# Fitting a minibinder to a flavobacterial ABC transporter ATPase

How can one small protein complement an acidic helix, a set of nonpolar side chains and a polar loop all at once? This site on an ABC transporter ATPase from Flavobacteriia poses that problem, because charged groups need countercharges, nonpolar groups need cover, and polar groups need hydrogen bonds to replace those they make with water.

The target sequence, which may be one domain of the protein, is: MNSQYSNTSPNLPPDSKIWIFQSTRNFNEEEITEIEQKLDSFMREWNAHGTALTGTYAIPYDRFIVVAVDENKAMASGCSIDSMTRQIKLLEEKYNFGLLNRMLVSYKIDEEIITIPLSEFKQKVKANQIPDEASVFHNGITKLSDFEESWESPLHESWVKHLLQVGLN

The starting design, an 80-residue minibinder, is: MKTVREIAEEEMEFLRNAPPSISKDGPDFSDAPPPETLEEARALYAEAKAARKAAGIKNERVDRPYRVAKRILKAYEAEQ

This is the structural model for those sequences.
């Protein structure tokens, strides 16, 4: 049987550092194509003062951009992180995705992702207007292992549970 | 002016030159041959779509091949 698929592509180790950017809406096919072209090019050139970084990205749910780097060989510098952020800013400016807006919360009901301001989200949680089956995204995680385990969590098992326990009543 | 076959070849090269994956699981389509016909493009897309459904929509190993296969299929369909 001739192999049509390779399972030999490398993957980043679980201690890889990540950044998660969320869009206020799903990317369409043309937008995804452009994001892939620009970020592939960026990853080929991404470095810390001449030392190539082992970096990659993903576009989960056609709505988020996750950037990851394996720092075991070369660590990202402040300038490296600034250049990554500049790439994200350029994408945001063209399409108004809101990728750098840290005051937004995304949650998922069934297969639909909803993104609203944090203040509005808190109001909806307080008013019991978020269904119990919803899951919430934690975009503040910094390790790939946490992305696999807890980036998307049921509402009552997420970072929101602390909010529910402390002050929503 | 690029032919559909040239588009398919470029898309598969894009897939082969992908950065490392953030996902541990799932097949990697980087060795698949570029589709040469609409029927082959449909078959690749069906296979990539099924793999994406099985592995989950956030699994980068199957997500890029799905998008590549979809773009190739659209190019062949537009030629019709």
């Amino acid at each position: 049987m001739n192999s049509q698929y390779s399972n030999t592509s490398p993957n980043l180790p679980p201690d890889s550092k990540i950044w998660i950017f969320q869009s206020t809406r799903n990317f369409n096919e043309e937008e995804i194509t452009e994001i892939e072209q620009k970020l592939d090019s960026f990853m080929r050139e991404w470095n810390a003062h001449g030392t190539a970084l082992t970096g990659t990205y993903a576009i989960p749910y056609d709505r988020f951009i996750v950037v990851a780097v394996d720092e075991n060989k070369a660590m990202a510098s402040g300038c490296s992180i600034d250049s990554m952020t500049r790439q994200i800013k350029l994408l945001e400016e063209k399409y108004n995705f809101g990728l750098l807006n840290r005051m937004l919360v995304s949650y998922k009901i069934d297969e639909e992702i909803i993104t609203i301001p944090l203040s509005e989200f808190k109001q909806k949680v307080k008013a019991n207007q978020i269904p119990d089956e919803a899951s919430v995204f934690h975009n503040g995680i910094t390790k790939l292992s946490d992305f696999e385990e807890s980036w998307e969590s049921p509402l009552h098992e997420s970072w929101v549970k602390h909010l529910l326990q402390v002050g929503l009543n | 002016m690029k032919t559909v076959r040239e588009i398919a070849e470029e898309e598969m090269e894009f897939l082969r030159n992908a950065p490392p994956s953030i996902s541990k699981d799932g097949p990697d389509f980087s060795d698949a041959p570029p589709p040469e016909t609409l029927e082959e493009a449909r078959a690749l897309y069906a296979e990539a779509k099924a793999a994406r459904k099985a592995a989950g929509i956030k699994n980068e190993r199957v997500d890029r091949p799905y998008r590549v296969a979809k773009r190739i299929l659209k190019a062949y369909e537009a030629e019709q």

Each variant adds one mutation to the running best and is compared with it. All structures and outcomes here come from computation, and none has been measured in an experiment.

## The binder's first and second helices

What happens with F14->D, in the binder's first helix?

The mutation is predicted to be neutral, and the starting design remains the running best. The phenylalanine ring lies against target E36 and D40, whereas aspartate finds no lasting partner. Elsewhere, binder P19 loses touch with target D40 and binder D28 settles against target S9. The ring's contact with these acidic residues therefore seems to contribute little.

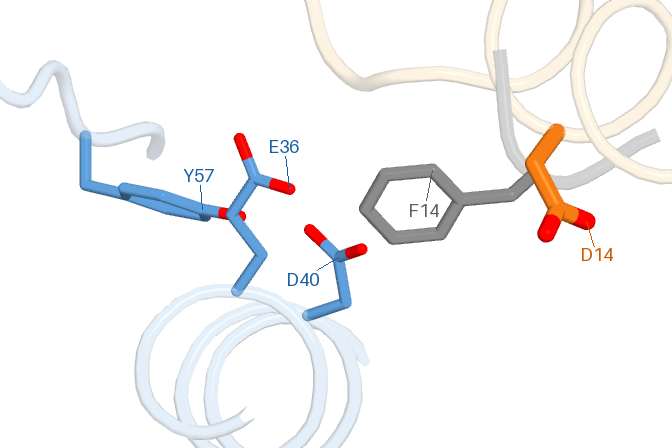
F14->D is shown near target E36, D40 and Y57, with the old side chain in gray, the new one in orange and target residues in blue. Only one of the repeated predictions is pictured each time, with dashes for its possible hydrogen bonds; the description keeps to bonds found in a majority of the models.

How does E47->W fare in the second helix?

The calculation disfavors it, so E47 stays. The glutamate rests against target Y5, and tryptophan, despite its large aromatic surface, holds no stable contact with the target. Other packing goes too, including that of binder I22 against target L144. An aromatic neighbor is apparently not enough reason to place a ring here.

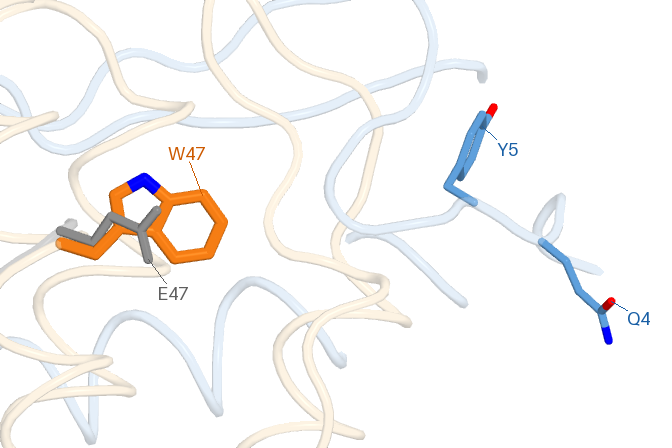
E47->W is shown with target Q4 and Y5.

## The long loop after the first helix

What does an added negative charge, S30->E, do in the binder's long loop?

It is predicted to be harmless but brings no gain, and it is not kept. Serine has no regular partner here, while glutamate reaches target S9 with a hydrogen bond. Meanwhile binder P19, I57 and K58 lose their packing against target D40, Y61 and W151, respectively, which may cancel the value of the new bond.

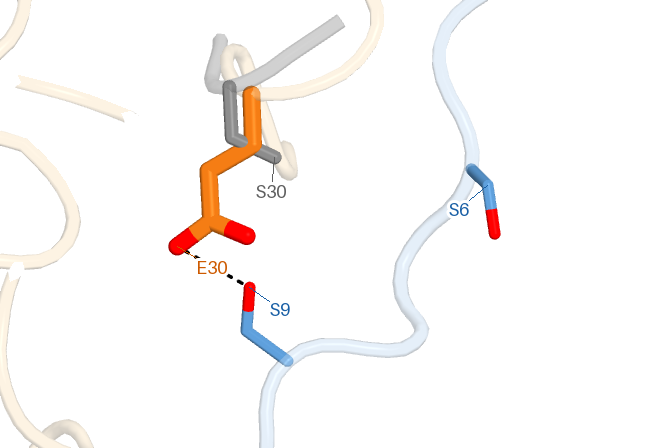
S30->E is shown with target S6 and S9.

And P19->N, near the beginning of that loop?

This mutation is predicted to be highly deleterious and is dropped. Proline nestles against target D40, M43 and T56, but with asparagine the binder can no longer be placed reliably on the target. Because the proline ring restricts the backbone, it may hold the loop in a shape that presents its neighbors to the target.

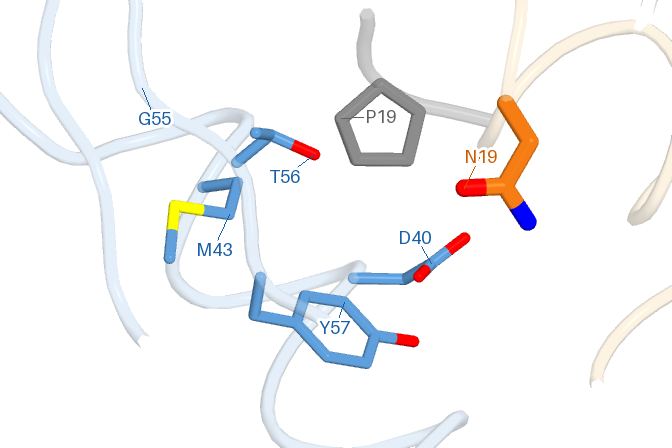
P19->N is laid onto the earlier design's pose, beside target D40, M43, T56 and Y57.

What if binder position 30 takes a positive charge, with S30->K?

The calculation favors this variant, which becomes the running best. Where serine had no partner, lysine hydrogen-bonds to target S9. Nearby, the backbone of binder K24 gains a hydrogen bond to target N7, and binder D31 engages target Y5 and S6, although some contacts with target D40 and I59 are lost.

Glutamate also reaches S9, so that bond alone is unlikely to explain the gain. The closer fit of the surrounding loop may matter more, perhaps helped by a positive charge between binder D28 and D31.

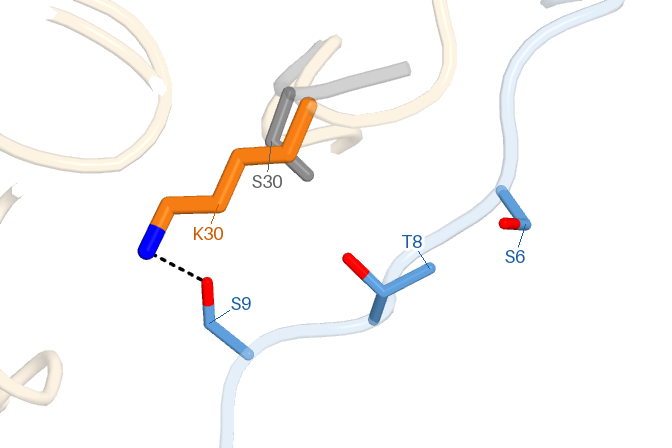
S30->K is shown with target S6, T8 and S9.

With K30 in place, what follows from D28->Q?

The change is strongly disfavored by the calculation, and D28 is retained. The aspartate lies against target N7 and hydrogen-bonds to both the backbone and the side chains of target T8 and S9. With glutamine, no dependable arrangement of the complex emerges. A short, charged carboxylate probably gathers these backbone and hydroxyl groups in a way that a longer, neutral amide cannot.

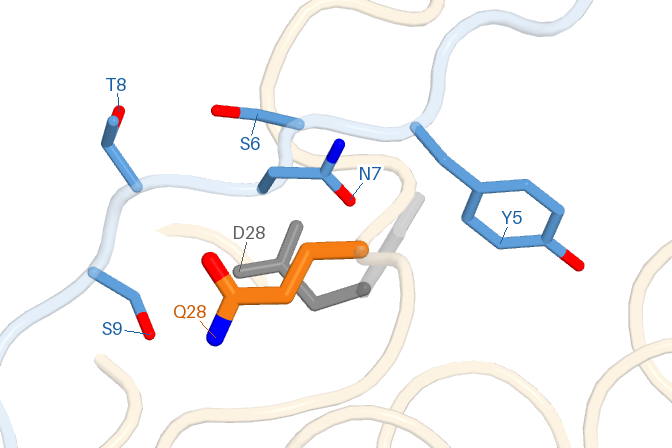
D28->Q is shown with the target stretch from Y5 to S9.

## The second helix and the loops on either side

What is the effect of reversing a charge in the second helix, with E47->K?

It is predicted to be very harmful and is not carried forward. In the running best, E47 hydrogen-bonds to target S3 and Q4 and leans on Y5. Lysine maintains none of this, and binder K24 and D28 lose contacts with target N7 and T8. Taken with the tryptophan result, this suggests that glutamate helps position the target's N-terminal segment against the binder's loop.

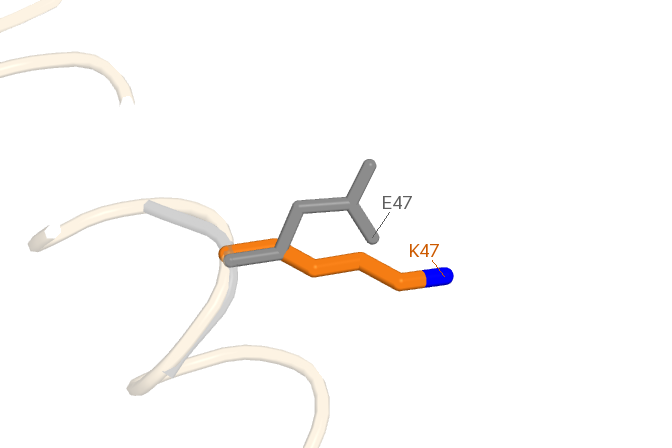
E47->K is shown with the old binder laid onto the new pose, and no target residue is near enough to be drawn.

How does the long loop respond to P19->H?

The calculation strongly disfavors histidine, so proline stays. In the running best, P19 sits against target T56 and Y57, while the variant has no trustworthy placement from which to read contacts. Histidine has a ring, but that ring does not tie back into the backbone, so loss of proline's shape is again a plausible cause.

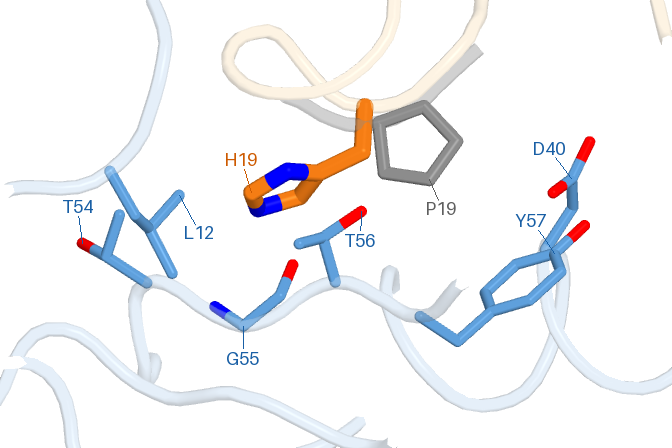
P19->H is laid onto the earlier design's pose, among target residues including L12, D40, T56 and Y57.

What about I57->R, in the loop between the second and third helices?

Arginine is predicted to be beneficial and joins K30 in the running best. Isoleucine offers only packing against target Y61. Arginine preserves that packing, adds a hydrogen bond between its own backbone and that of Y61, and forms a salt bridge with target D62. Binder R61 also comes to rest against target S9. Arginine probably suits this spot because it can lie along an aromatic ring while its charged tip meets the adjacent acid.

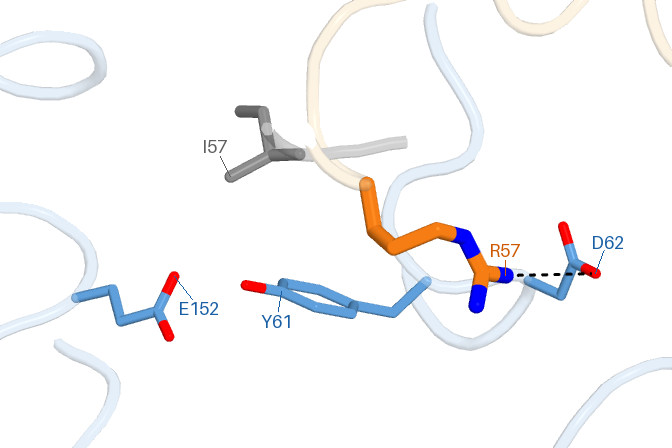
I57->R is shown with target Y61, D62 and E152.

What does arginine do in the long loop, as P20->R?

Here it is predicted to be severely deleterious, and it is discarded. Binder P20 fits against target P10 and L12 while its backbone hydrogen-bonds to target T56. With arginine, the position of the binder becomes uncertain. A long, charged side chain is probably a poor substitute for a compact ring at this nonpolar contact, and the loop may also lose rigidity.

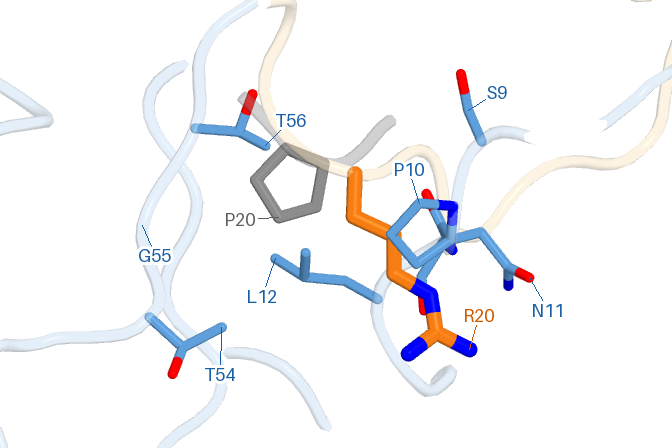
P20->R is laid onto the earlier design's pose, among target residues including P10, L12 and T56.

## The third helix and the long loop

What comes of K74->T, toward the end of the third helix?

The predicted effect is neutral, leaving the running best as it is. Lysine forms a salt bridge with target E29, and the shorter threonine makes no persistent contact. The bridge seems dispensable, possibly because binder K70 also pairs with E29.

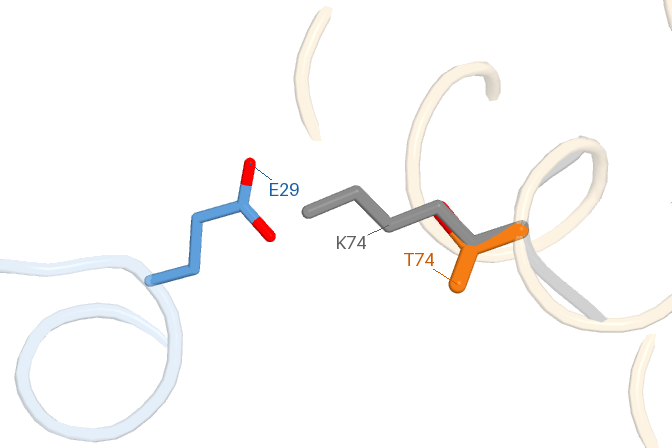
K74->T is shown with target E29.

What if binder D28 keeps its size but gives up its charge, as in D28->N?

This is predicted to be very harmful, so aspartate remains. D28 is now tied into the whole target stretch from S6 to S9, whereas asparagine only grazes S6 and S9. Binder K24, K30 and D31 also lose hydrogen bonds to that stretch. Since asparagine is nearly the same shape as aspartate, the carboxylate itself appears to matter, and extra length is unlikely to be the whole explanation for the glutamine result.

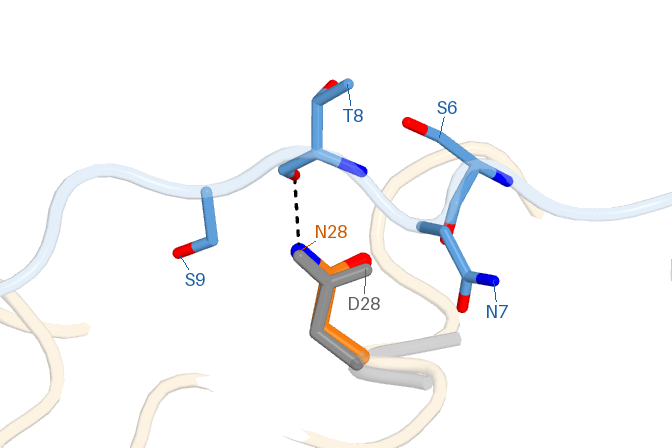
D28->N is shown with target S6, N7, T8 and S9.

How does an exchange of one positive residue for another, K70->R, turn out in the third helix?

It is predicted to be helpful, and R70 enters the running best alongside K30 and R57. Lysine both packs against target E29 and forms a salt bridge with it, while arginine keeps just the salt bridge. A guanidinium group can pair well with a carboxylate, but the contacts themselves do not explain the improvement.

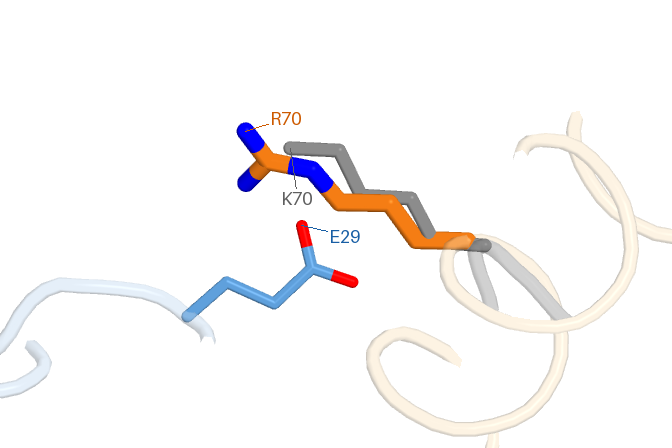
K70->R is shown with target E29.

What happens when the long loop receives an aromatic ring through D28->F?

The variant is disfavored by the calculation and set aside. The phenylalanine side chain cannot reproduce aspartate's hydrogen bonds to target T8 and S9, and it merely brushes target Y5. The backbones of binder K24 and G26 also let go of target N7. Binder K58 and R71 gain contacts with target Y61 and T33, respectively, though it is unclear why the penalty is smaller than for either amide.

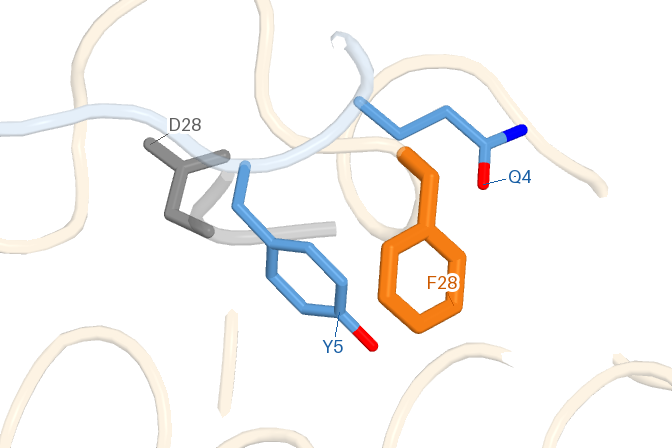
D28->F is shown near target Q4 and Y5, with the old binder laid onto the new pose.

And what of P19->T, which puts a small, branched polar residue in the same loop?

Threonine is predicted to be deleterious, though less so than asparagine or histidine, and it is not adopted. It preserves proline's packing against target T56 and adds a hydrogen bond to it. Farther along the loop, however, binder K24 loses packing against target N11, as does binder D28 against target N7 and S9. This fits the idea that P19 shapes the loop beyond its own contacts.

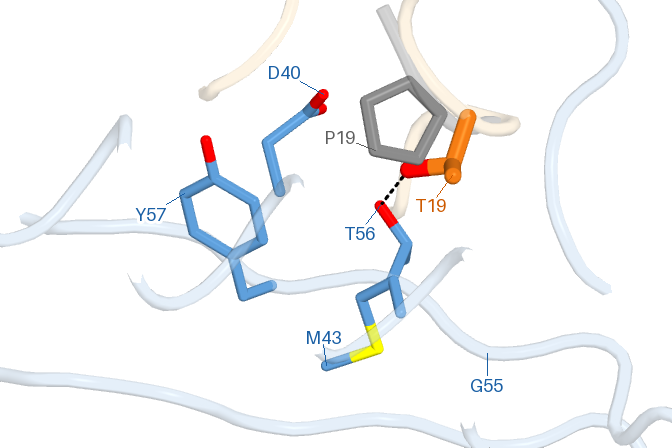
P19->T is shown with target D40, M43, G55, T56 and Y57.

## The interface as a whole

The best design overall carries S30->K, I57->R and K70->R. The calculation strongly favors it over the starting design and models its interface with confidence.

Its sequence is: MKTVREIAEEEMEFLRNAPPSISKDGPDFKDAPPPETLEEARALYAEAKAARKAAGRKNERVDRPYRVARRILKAYEAEQ

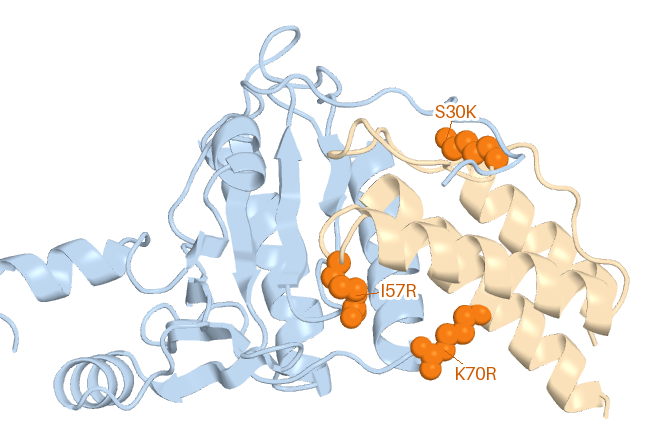
The final complex is shown with the target in pale blue, the binder in pale orange and the side chains from S30->K, I57->R and K70->R as orange spheres.

What does this target want from a binder?

The predictions favor a well-shaped loop that meets the target's N-terminal segment with hydrogen bonds. Aspartate at binder position 28 is central, supported by lysine at 30 and by glutamate at 47 in the second helix. Proline is preferred at 19 and 20, against target T56, P10 and L12. Beside them, binder I22 covers target A58, L144 and F147, although no variant tests it.

Opposite the target's acids, the predictions favor arginine at binder position 57, next to target Y61 and D62, and at 70, next to target E29. Binder R64, R67 and R71 form further salt bridges with target D40 and E36 but are likewise untested. Positions 14 and 74 each tolerate the one substitution tried.

The calculation argues against removing the carboxylate at 28, putting tryptophan or lysine at 47, or replacing the proline at 19 or 20. It also suggests that a new hydrogen bond is of little value when contacts elsewhere in the interface are lost along with the change.